Client: A lysine stands out at this site on the epoxyqueuosine reductase QueH from a Clostridiales bacterium: it projects from a helix and hydrogen-bonds to the backbone of my 69-residue minibinder.

The target sequence is: MKKKLLLHSCCAPCTSGVLWQLNDYDITLLFYNPNIDTLQEYNKRLDALKDYISKVNLENNTNISIVAIPYTHDEFSTKIKGMEDEKEGGNRCKICFSLRLDYAGKYAKDNGFDIFATTLTVSPHKNFEIINTIGLSVGKKYDIEYLESNFKKNNGYLLSIQNSKKYGIYRQNYCGCNPNL

The starting binder is: QQQRRRFRRDEAVAFFARLTRRAERRGNTKGARAARKLRRKAARSRDGEVDVDFFFDYVINYVQKYMPQ

A model of the two together, with the target as the first chain:
């Protein structure tokens, strides 16, 4: 029997670079990204993920499901209060990773999953060691296994670009938290 | 009944030992010193267990202060 894996999905392109590496798991996707600063962008990314997964399920005769958490930005805004003007990137992104991974680990434990992971390590612009350190600590916090990963080393980023072109996936050009807009 | 989660002291010690080795490999002298201090703090837990919420808070703080990039 395949282990039940909860995969936190930051976006459709990143997810497309990872899914083929996880064929040994029974996968459910979690869409929880409070860093996204507008409902419009949240819906655009969620719709892109739904569209991509619909195509994957049809092509492979699978039934991968998506758990989409209702849009909220307040939790993120509260946590980054005071960082809007003092630091660019760095620590704000670490808080963003922590919020998303903490939620994913708790959700996975509370809903009978065996293991959780994240697509955050696909991006070459994100430090996978930071993400994995946070994920491992979340796994200890909730007593659930975290799948440590460096998906970019397995060509995950290249595959995310190729699959985005193949399936016409919306590819965003920013993380969703853009204090310059 | 709902109780605060705890996990084994040796697992916490091993976790901070891993952070120490990572910091050393990257030449992060401040990070290595901080991780060794957290390892020693975990090793001194009297009951052989560590509170998971305090552990998580210490790890997040470490990541913010000492893990650039």
């Amino acid at each position: 029997m395949k282990k039940k894996l909860l995969l936190h999905s930051c976006c459709a392109p990143c997810t497309s670079g990872v899914l083929w590496q996880l064929n040994d798991y029974d996968i459910t996707l979690l869409f929880y990204n409070p860093n996204i600063d507008t409902l419009q962008e949240y819906n655009k990314r969620l719709d892109a993920l739904k569209d991509y997964i619909s195509k994957v399920n049809l092509e492979n005769n699978t039934n991968i499901s998506i758990v989409a958490i209702p849009y909220t930005h307040d939790e993120f805004s509260t946590k980054i209060k005071g960082m809007e003007d003092e630091k660019e990137g760095g620590n704000r992104c670490k808080i963003c990773f922590s919020l998303r991974l903490d939620y994913a680990g708790k959700y996975a434990k509370d809903n009978g999953f065996d293991i959780f992971a994240t697509t955050l390590t696909v991006s070459p612009h994100k430090n996978f060691e930071i993400i994995n350190t946070i994920g491992l600590s979340v796994g200890k916090k909730y007593d659930i296994e975290y799948l440590e990963s460096n998906f970019k080393k397995n060509n995950g980023y290249l595959l995310s670009i190729q699959n985005s072109k193949k399936y016409g996936i919306y590819r965003q050009n920013y993380c969703g938290c853009n204090p310059n807009l | 009944q709902q109780q605060r989660r705890r996990f084994r002291r040796d697992e916490a010690v091993a976790f901070f030992a891993r952070l120490t080795r990572r910091a050393e490999r990257r030449g992060n002298t401040k990070g290595a010193r901080a991780a060794r201090k957290l390892r020693r703090k975990a090793a001194r837990s009297r009951d052989g267990e560590v509170d998971v919420d305090f552990f998580f808070d210490y790890v997040i703080n470490y990541v913010q202060k000492y893990m650039p990039q």

How do the two fit together?

Consultant: Every structure and outcome here is a model's prediction, plausible but untested by experiment. That lysine is the target's Lys94, and it meets the end of the binder's third helix and the tail beyond. The binder's first and third helices lie against a target helix running from Glu129 to Lys141. Substitutions are always in the binder, and any residue numbered above 69 belongs to the target.

Client: What does Asp10Arg + Arg22Gln + Gln69Asn do?

Consultant: This variant is favored by the calculation over the start and becomes the best design so far. Position 10, in the first helix, has no lasting target contact either way. Further along, Gln22 still rests against Glu129 but lacks the arginine's salt bridge. At the tail's tip, Gln69 lay against Asn127, whereas the shorter Asn69 sits on Gly89 and hydrogen-bonds to its backbone. That bond may help, but the credit cannot be divided among the substitutions. All three carry forward.

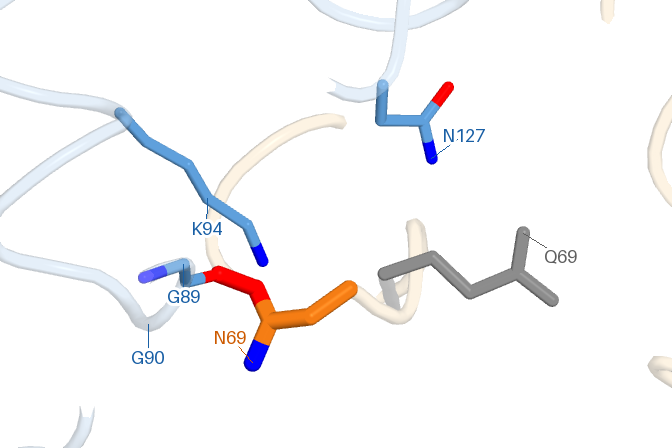
Gln69Asn near target Gly89, Gly90, Lys94 and Asn127, with the old side chain gray, the new one orange and target residues blue. Dashes in these pictures mark polar contacts in a single prediction; the text goes by what most predictions agree on, which may be fewer bonds.

Client: And Pro68His, in the tail?

Consultant: The predicted effect is neutral, so proline stays. Either residue hydrogen-bonds to Asn127 through its backbone, which probably explains why the side chain matters little.

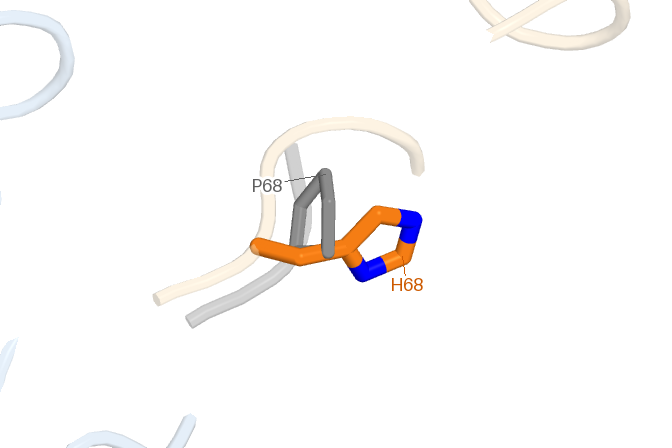
Pro68His, with no target residue close enough to be drawn.

Client: How does Leu19Met fare in the first helix?

Consultant: It scores level with the best design so far and is not kept. Leu19 leans on Thr133, while the more flexible methionine finds no stable partner. That contact seems to contribute little.

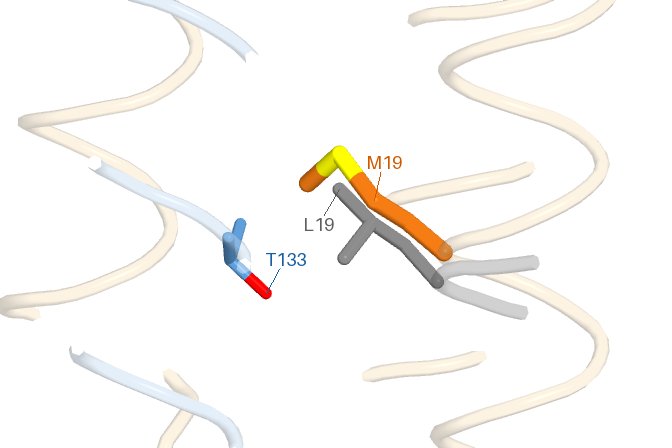
Leu19Met beside target Thr133.

Client: What about Glu11Pro, earlier in that helix?

Consultant: Affinity is expected to stay about the same, and Glu11 remains. Its salt bridge with Lys140 gives way to a glancing touch from proline. Exposed charge pairs compete with water, so this one may be worth little.

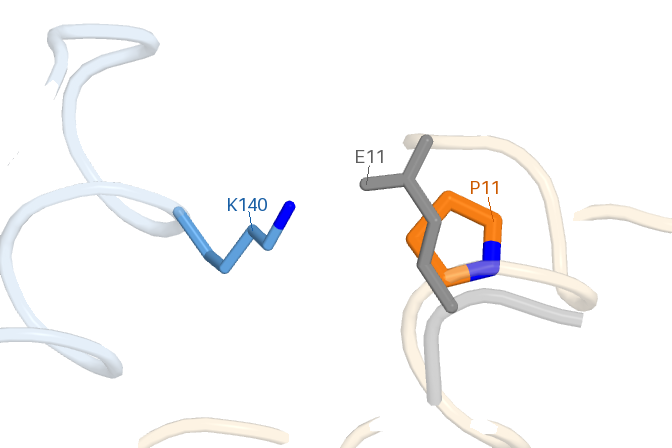
Glu11Pro beside target Lys140.

Client: What happens with Arg5Gln, in the opening loop?

Consultant: The calculation has no real preference, so Arg5 stays. The arginine hydrogen-bonds to the backbone of Lys140 and lies against Asp143, and glutamine keeps neither contact. The binder's neighboring Arg4 gains a salt bridge with Asp143, which may compensate.

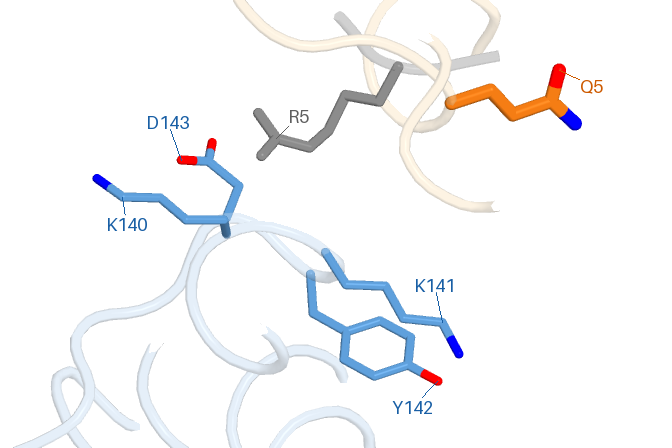
Arg5Gln with target Lys140, Lys141, Tyr142 and Asp143.

Client: Back in the tail, what does Met67Asn do?

Consultant: It is expected to reduce affinity sharply and is dropped. Met67 stretches across Glu129, Ile130 and Thr133. Asparagine keeps the backbone hydrogen bond to Lys94, but of those residues it reaches only Ile130. Val63 also loses Ile134, and Asn69 its bond to Gly89. A long, nonpolar side chain apparently fills this patch and steadies its neighbors in a way a short amide cannot.

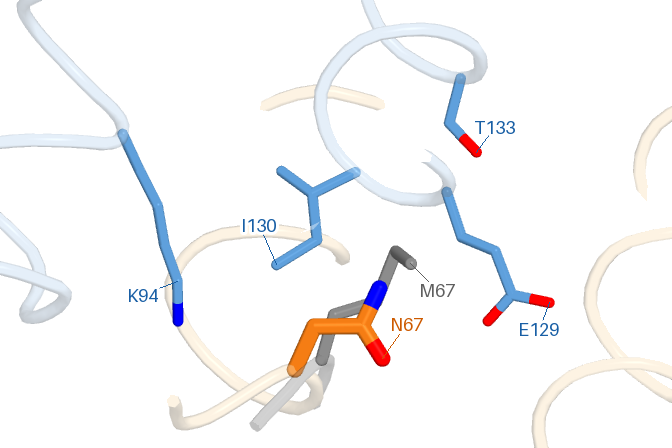
Met67Asn among target Lys94, Glu129, Ile130 and Thr133.

Client: And Arg26His + Val63Tyr + Met67Gln?

Consultant: The variant scores far below the best design so far and is set aside. The model cannot place it on the target with confidence, so its contacts are unknown. Beforehand, Arg26 in the first helix pairs with Glu129, Val63 in the third nestles among Lys94, Ile130, Thr133 and Ile134, and Met67 covers the adjoining patch. A bulky tyrosine could crowd that space, and glutamine is more polar than methionine, but no single cause can be picked out.

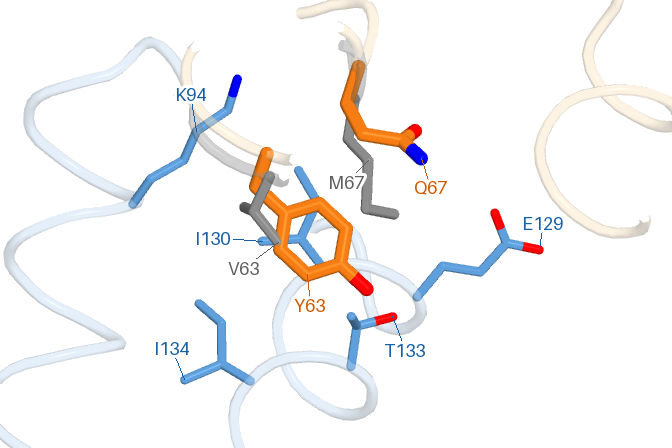
Val63Tyr and Met67Gln, laid onto the earlier design's pose, with target Lys94, Glu129, Ile130, Thr133 and Ile134.

Client: What comes of Phe7Tyr + Ile60Thr + Gln64Lys?

Consultant: The predicted effect is strongly negative, and none is kept. In the binder's first strand, Tyr7 lies on Lys140 just as phenylalanine does. In the third helix, the smaller, polar Thr60 loses isoleucine's contact with Ile134. Gln64 only grazes Asn91, Lys94 and Ile95; Lys64 makes a backbone hydrogen bond to Lys94 but brings a like charge close to it. Lost nonpolar packing and charge repulsion are both plausible, and this variant cannot separate them.

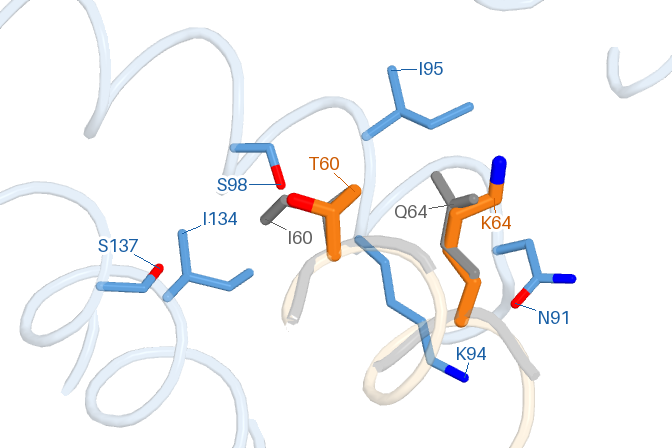
Gln64Lys and Ile60Thr with target Asn91, Lys94, Ile95, Ser98, Ile134 and Ser137.

Client: How about Phe55Ile, in the third helix?

Consultant: It is disfavored by the calculation, so Phe55 stays. The ring rests on Ser137 and Lys140, and the shorter, branched isoleucine holds neither. Elsewhere Gln22 gains a hydrogen bond to Thr133, while Phe15 loses contact with that residue. Being hydrophobic does not seem sufficient at position 55.

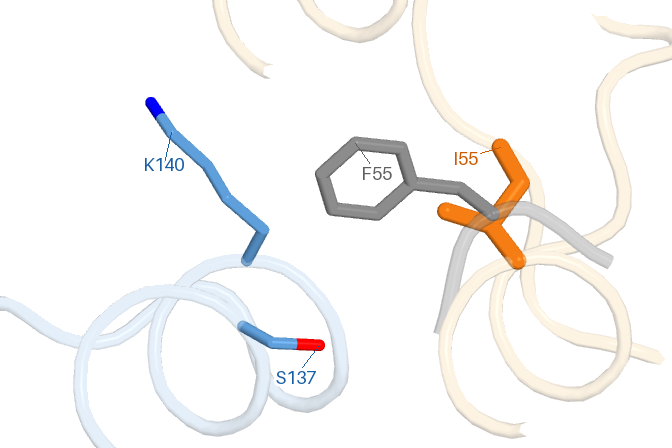
Phe55Ile beside target Ser137 and Lys140.

Client: And Phe55His?

Consultant: This also scores below the best design so far and is discarded. Histidine has a flat ring, but a smaller, more polar one, and it makes no lasting contact with Ser137, Lys140 or any other target residue.

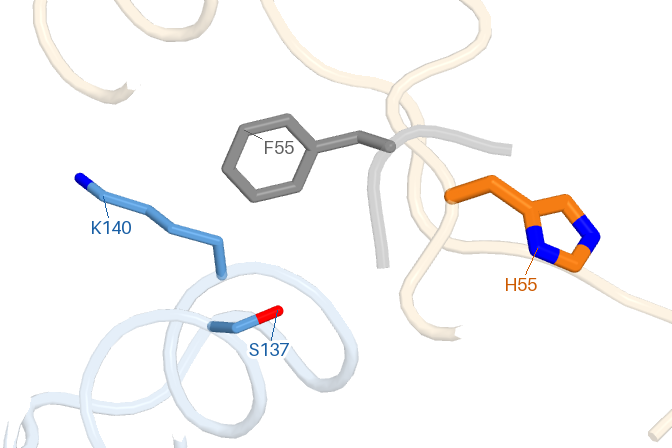
Phe55His beside target Ser137 and Lys140.

Client: What about Phe55Trp?

Consultant: Tryptophan is expected to reduce affinity too, leaving phenylalanine in place. The larger ring keeps Lys140 but loses Ser137. All three replacements give up Ser137, which suggests that phenylalanine has the right size and shape to cover the serine and the lysine's hydrocarbon stem together.

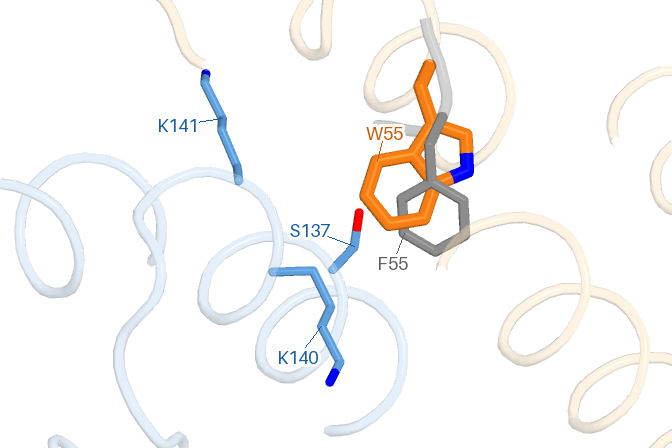
Phe55Trp with target Ser137, Lys140 and Lys141.

Client: What does Gln64Leu do?

Consultant: It is expected to enhance affinity, and this variant becomes the best design so far. Where glutamine merely brushes Asn91, Lys94 and Ile95, leucine settles against them. Ile95 and the stem of Lys94 offer a nonpolar surface, which likely suits leucine better than an amide. As the only substitution, it earns the credit.

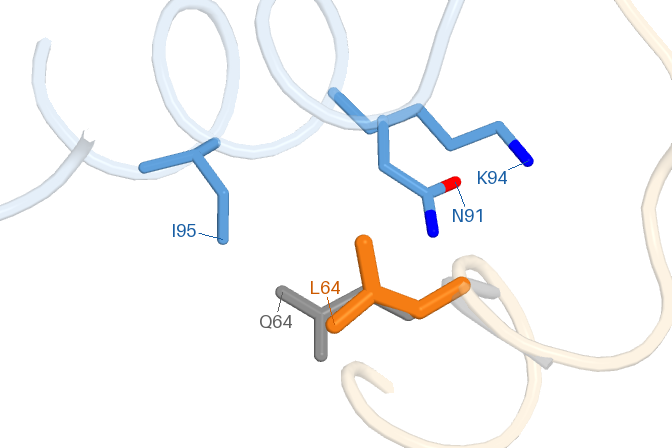
Gln64Leu with target Asn91, Lys94 and Ile95.

Client: With Leu64 in place, how does Arg26Val + Met67Phe + Asn69Thr fare?

Consultant: The calculation disfavors it heavily, and it goes no further. Val26 cannot form the salt bridge with Glu129. Phe67 keeps Ile130 and the backbone bond to Lys94 but loses Glu129 and Thr133. Thr69 still touches Gly89 and Gly90, without the hydrogen bond. Nearby, Gln22 loses Glu129, Val63 loses Thr133, and Pro68 its bond to Asn127. Phe67 gives up the same contacts as Asn67, hinting that methionine's flexible shape matters, though the other substitutions may share the blame.

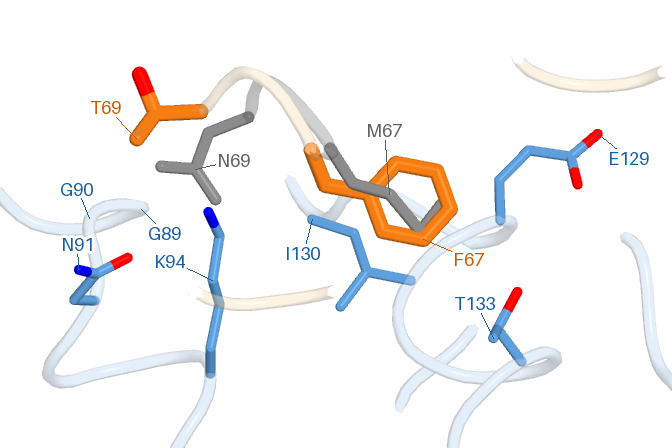
Met67Phe and Asn69Thr with target Gly89, Gly90, Lys94, Glu129, Ile130 and Thr133.

Client: And Val59Ile, in the third helix?

Consultant: The predicted effect is negative, so Val59 remains. Both side chains sit on Ser137, and the contacts do not explain the difference. There may simply be little room for an extra carbon.

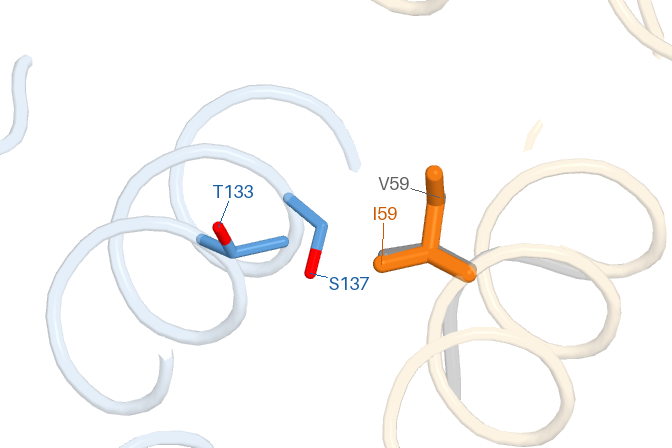
Val59Ile with target Thr133 and Ser137.

Client: What happens with Asp47Ser?

Consultant: It scores about even with the best design so far and is not adopted. Neither residue engages the target from this loop. Asn69 loses its touch on Gly90, with no apparent cost.

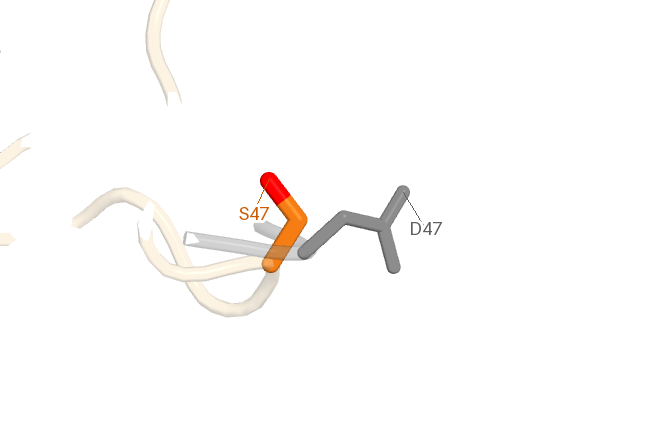
Asp47Ser, with no target residue near enough to be drawn.

Client: How about Arg5Ala + Glu11Asp + Phe55Asn?

Consultant: A large reduction in affinity is expected, and the variant is dropped. Arg5 only skims Lys141 and Tyr142 at this stage, and alanine loses even that. The shorter Asp11 scarcely reaches Lys140, forfeiting the salt bridge, and Asn55 leaves both Ser137 and Lys140. Val63 also loses Thr133, and Asn69 loses Gly90. Earlier single substitutions make position 55 the main suspect, although these three are not tested separately.

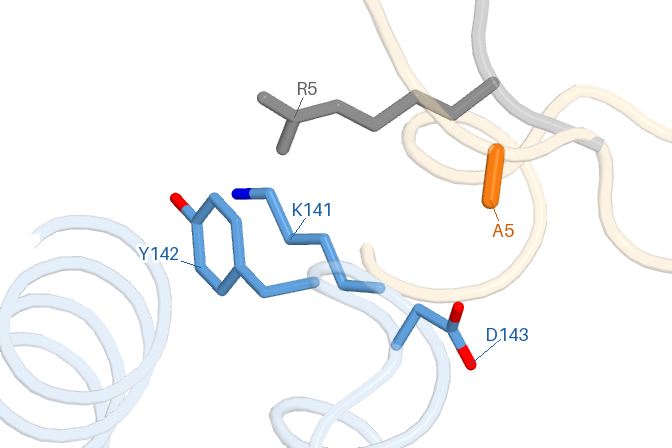
Arg5Ala near target Lys141, Tyr142 and Asp143.

Client: What does Asn69Leu do at the tail's tip?

Consultant: The predicted effect is negligible, so Asn69 stays. Leucine gives up Gly90 and the hydrogen bond to Gly89, and instead lies against Gly89, Cys93, Phe97 and Ile130. Leu64 gains a backbone bond to Lys94, while Val63 loses Thr133. Nonpolar packing seems to make up for the lost polar contact.

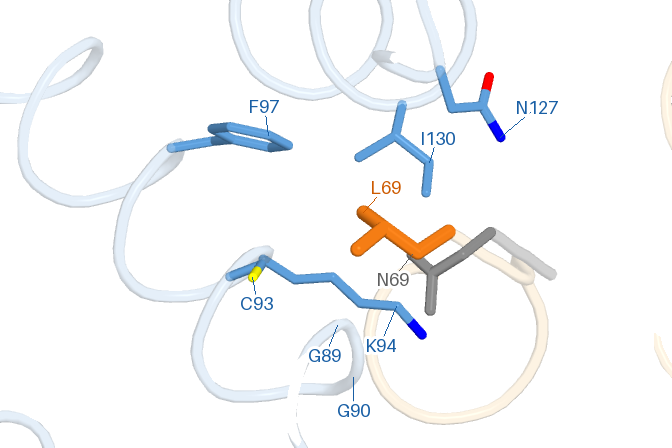
Asn69Leu with target Gly89, Gly90, Cys93, Lys94, Phe97, Asn127 and Ile130.

Client: And Val52Ala, in the third helix?

Consultant: It scores above the best design so far and is carried forward. Alanine touches Lys141 as valine does, and Val63 loses Thr133, so the contacts offer no clear reason. Alanine generally suits a helix better than valine, which might steady this segment.

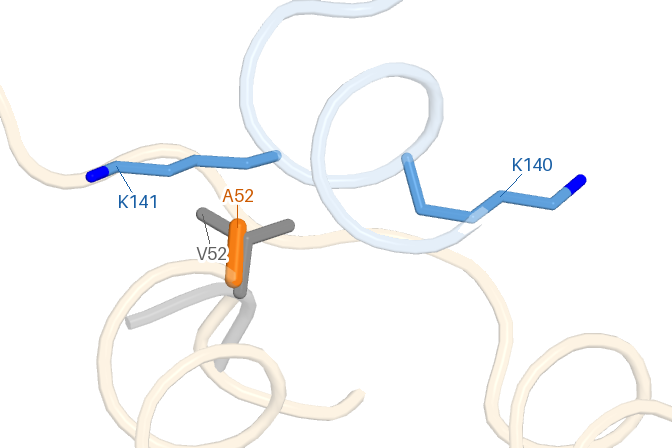
Val52Ala beside target Lys140 and Lys141.

Client: Which design is best overall?

Consultant: That last variant, which carries Asp10Arg + Arg22Gln + Val52Ala + Gln64Leu + Gln69Asn. It scores far above the start, and its interface is predicted with confidence.

Its sequence is: QQQRRRFRRREAVAFFARLTRQAERRGNTKGARAARKLRRKAARSRDGEVDADFFFDYVINYVLKYMPN

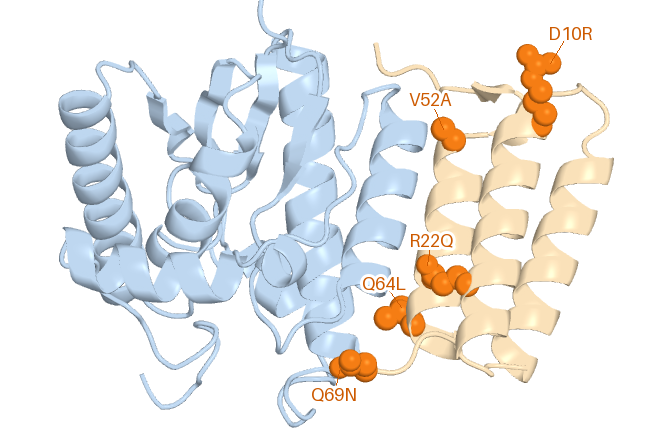
The final complex, with the target pale blue, the binder pale orange and side chains that differ from the start as orange spheres.

Client: So what does this target want from a binder?

Consultant: The predictions favor closely fitted nonpolar side chains along the third helix and tail. The clearest preferences are phenylalanine at 55 over Ser137 and Lys140, valine rather than isoleucine at 59, leucine at 64 against Asn91, Lys94 and Ile95, and methionine at 67 across Glu129, Ile130 and Thr133. Alanine is preferred to valine at 52, beside Lys141.

Ile60 and Val63 on Ile134, and Arg26 paired with Glu129, look worth keeping, though they are changed only in combinations. Phe15 and Phe56 also pack around Ser137 but are never varied. The binder's backbone bonds to Lys94 and Asn127 persist in the final model. Positions 5, 11, 19, 47, 68 and 69 each tolerate the single substitution tried, and the final model shows no lasting contact for Asn69.

The predictions argue against a short polar residue at 67, extra bulk at 59, and smaller or larger replacements for Phe55. On this surface, they favor a side chain whose shape fits over one that is merely hydrophobic.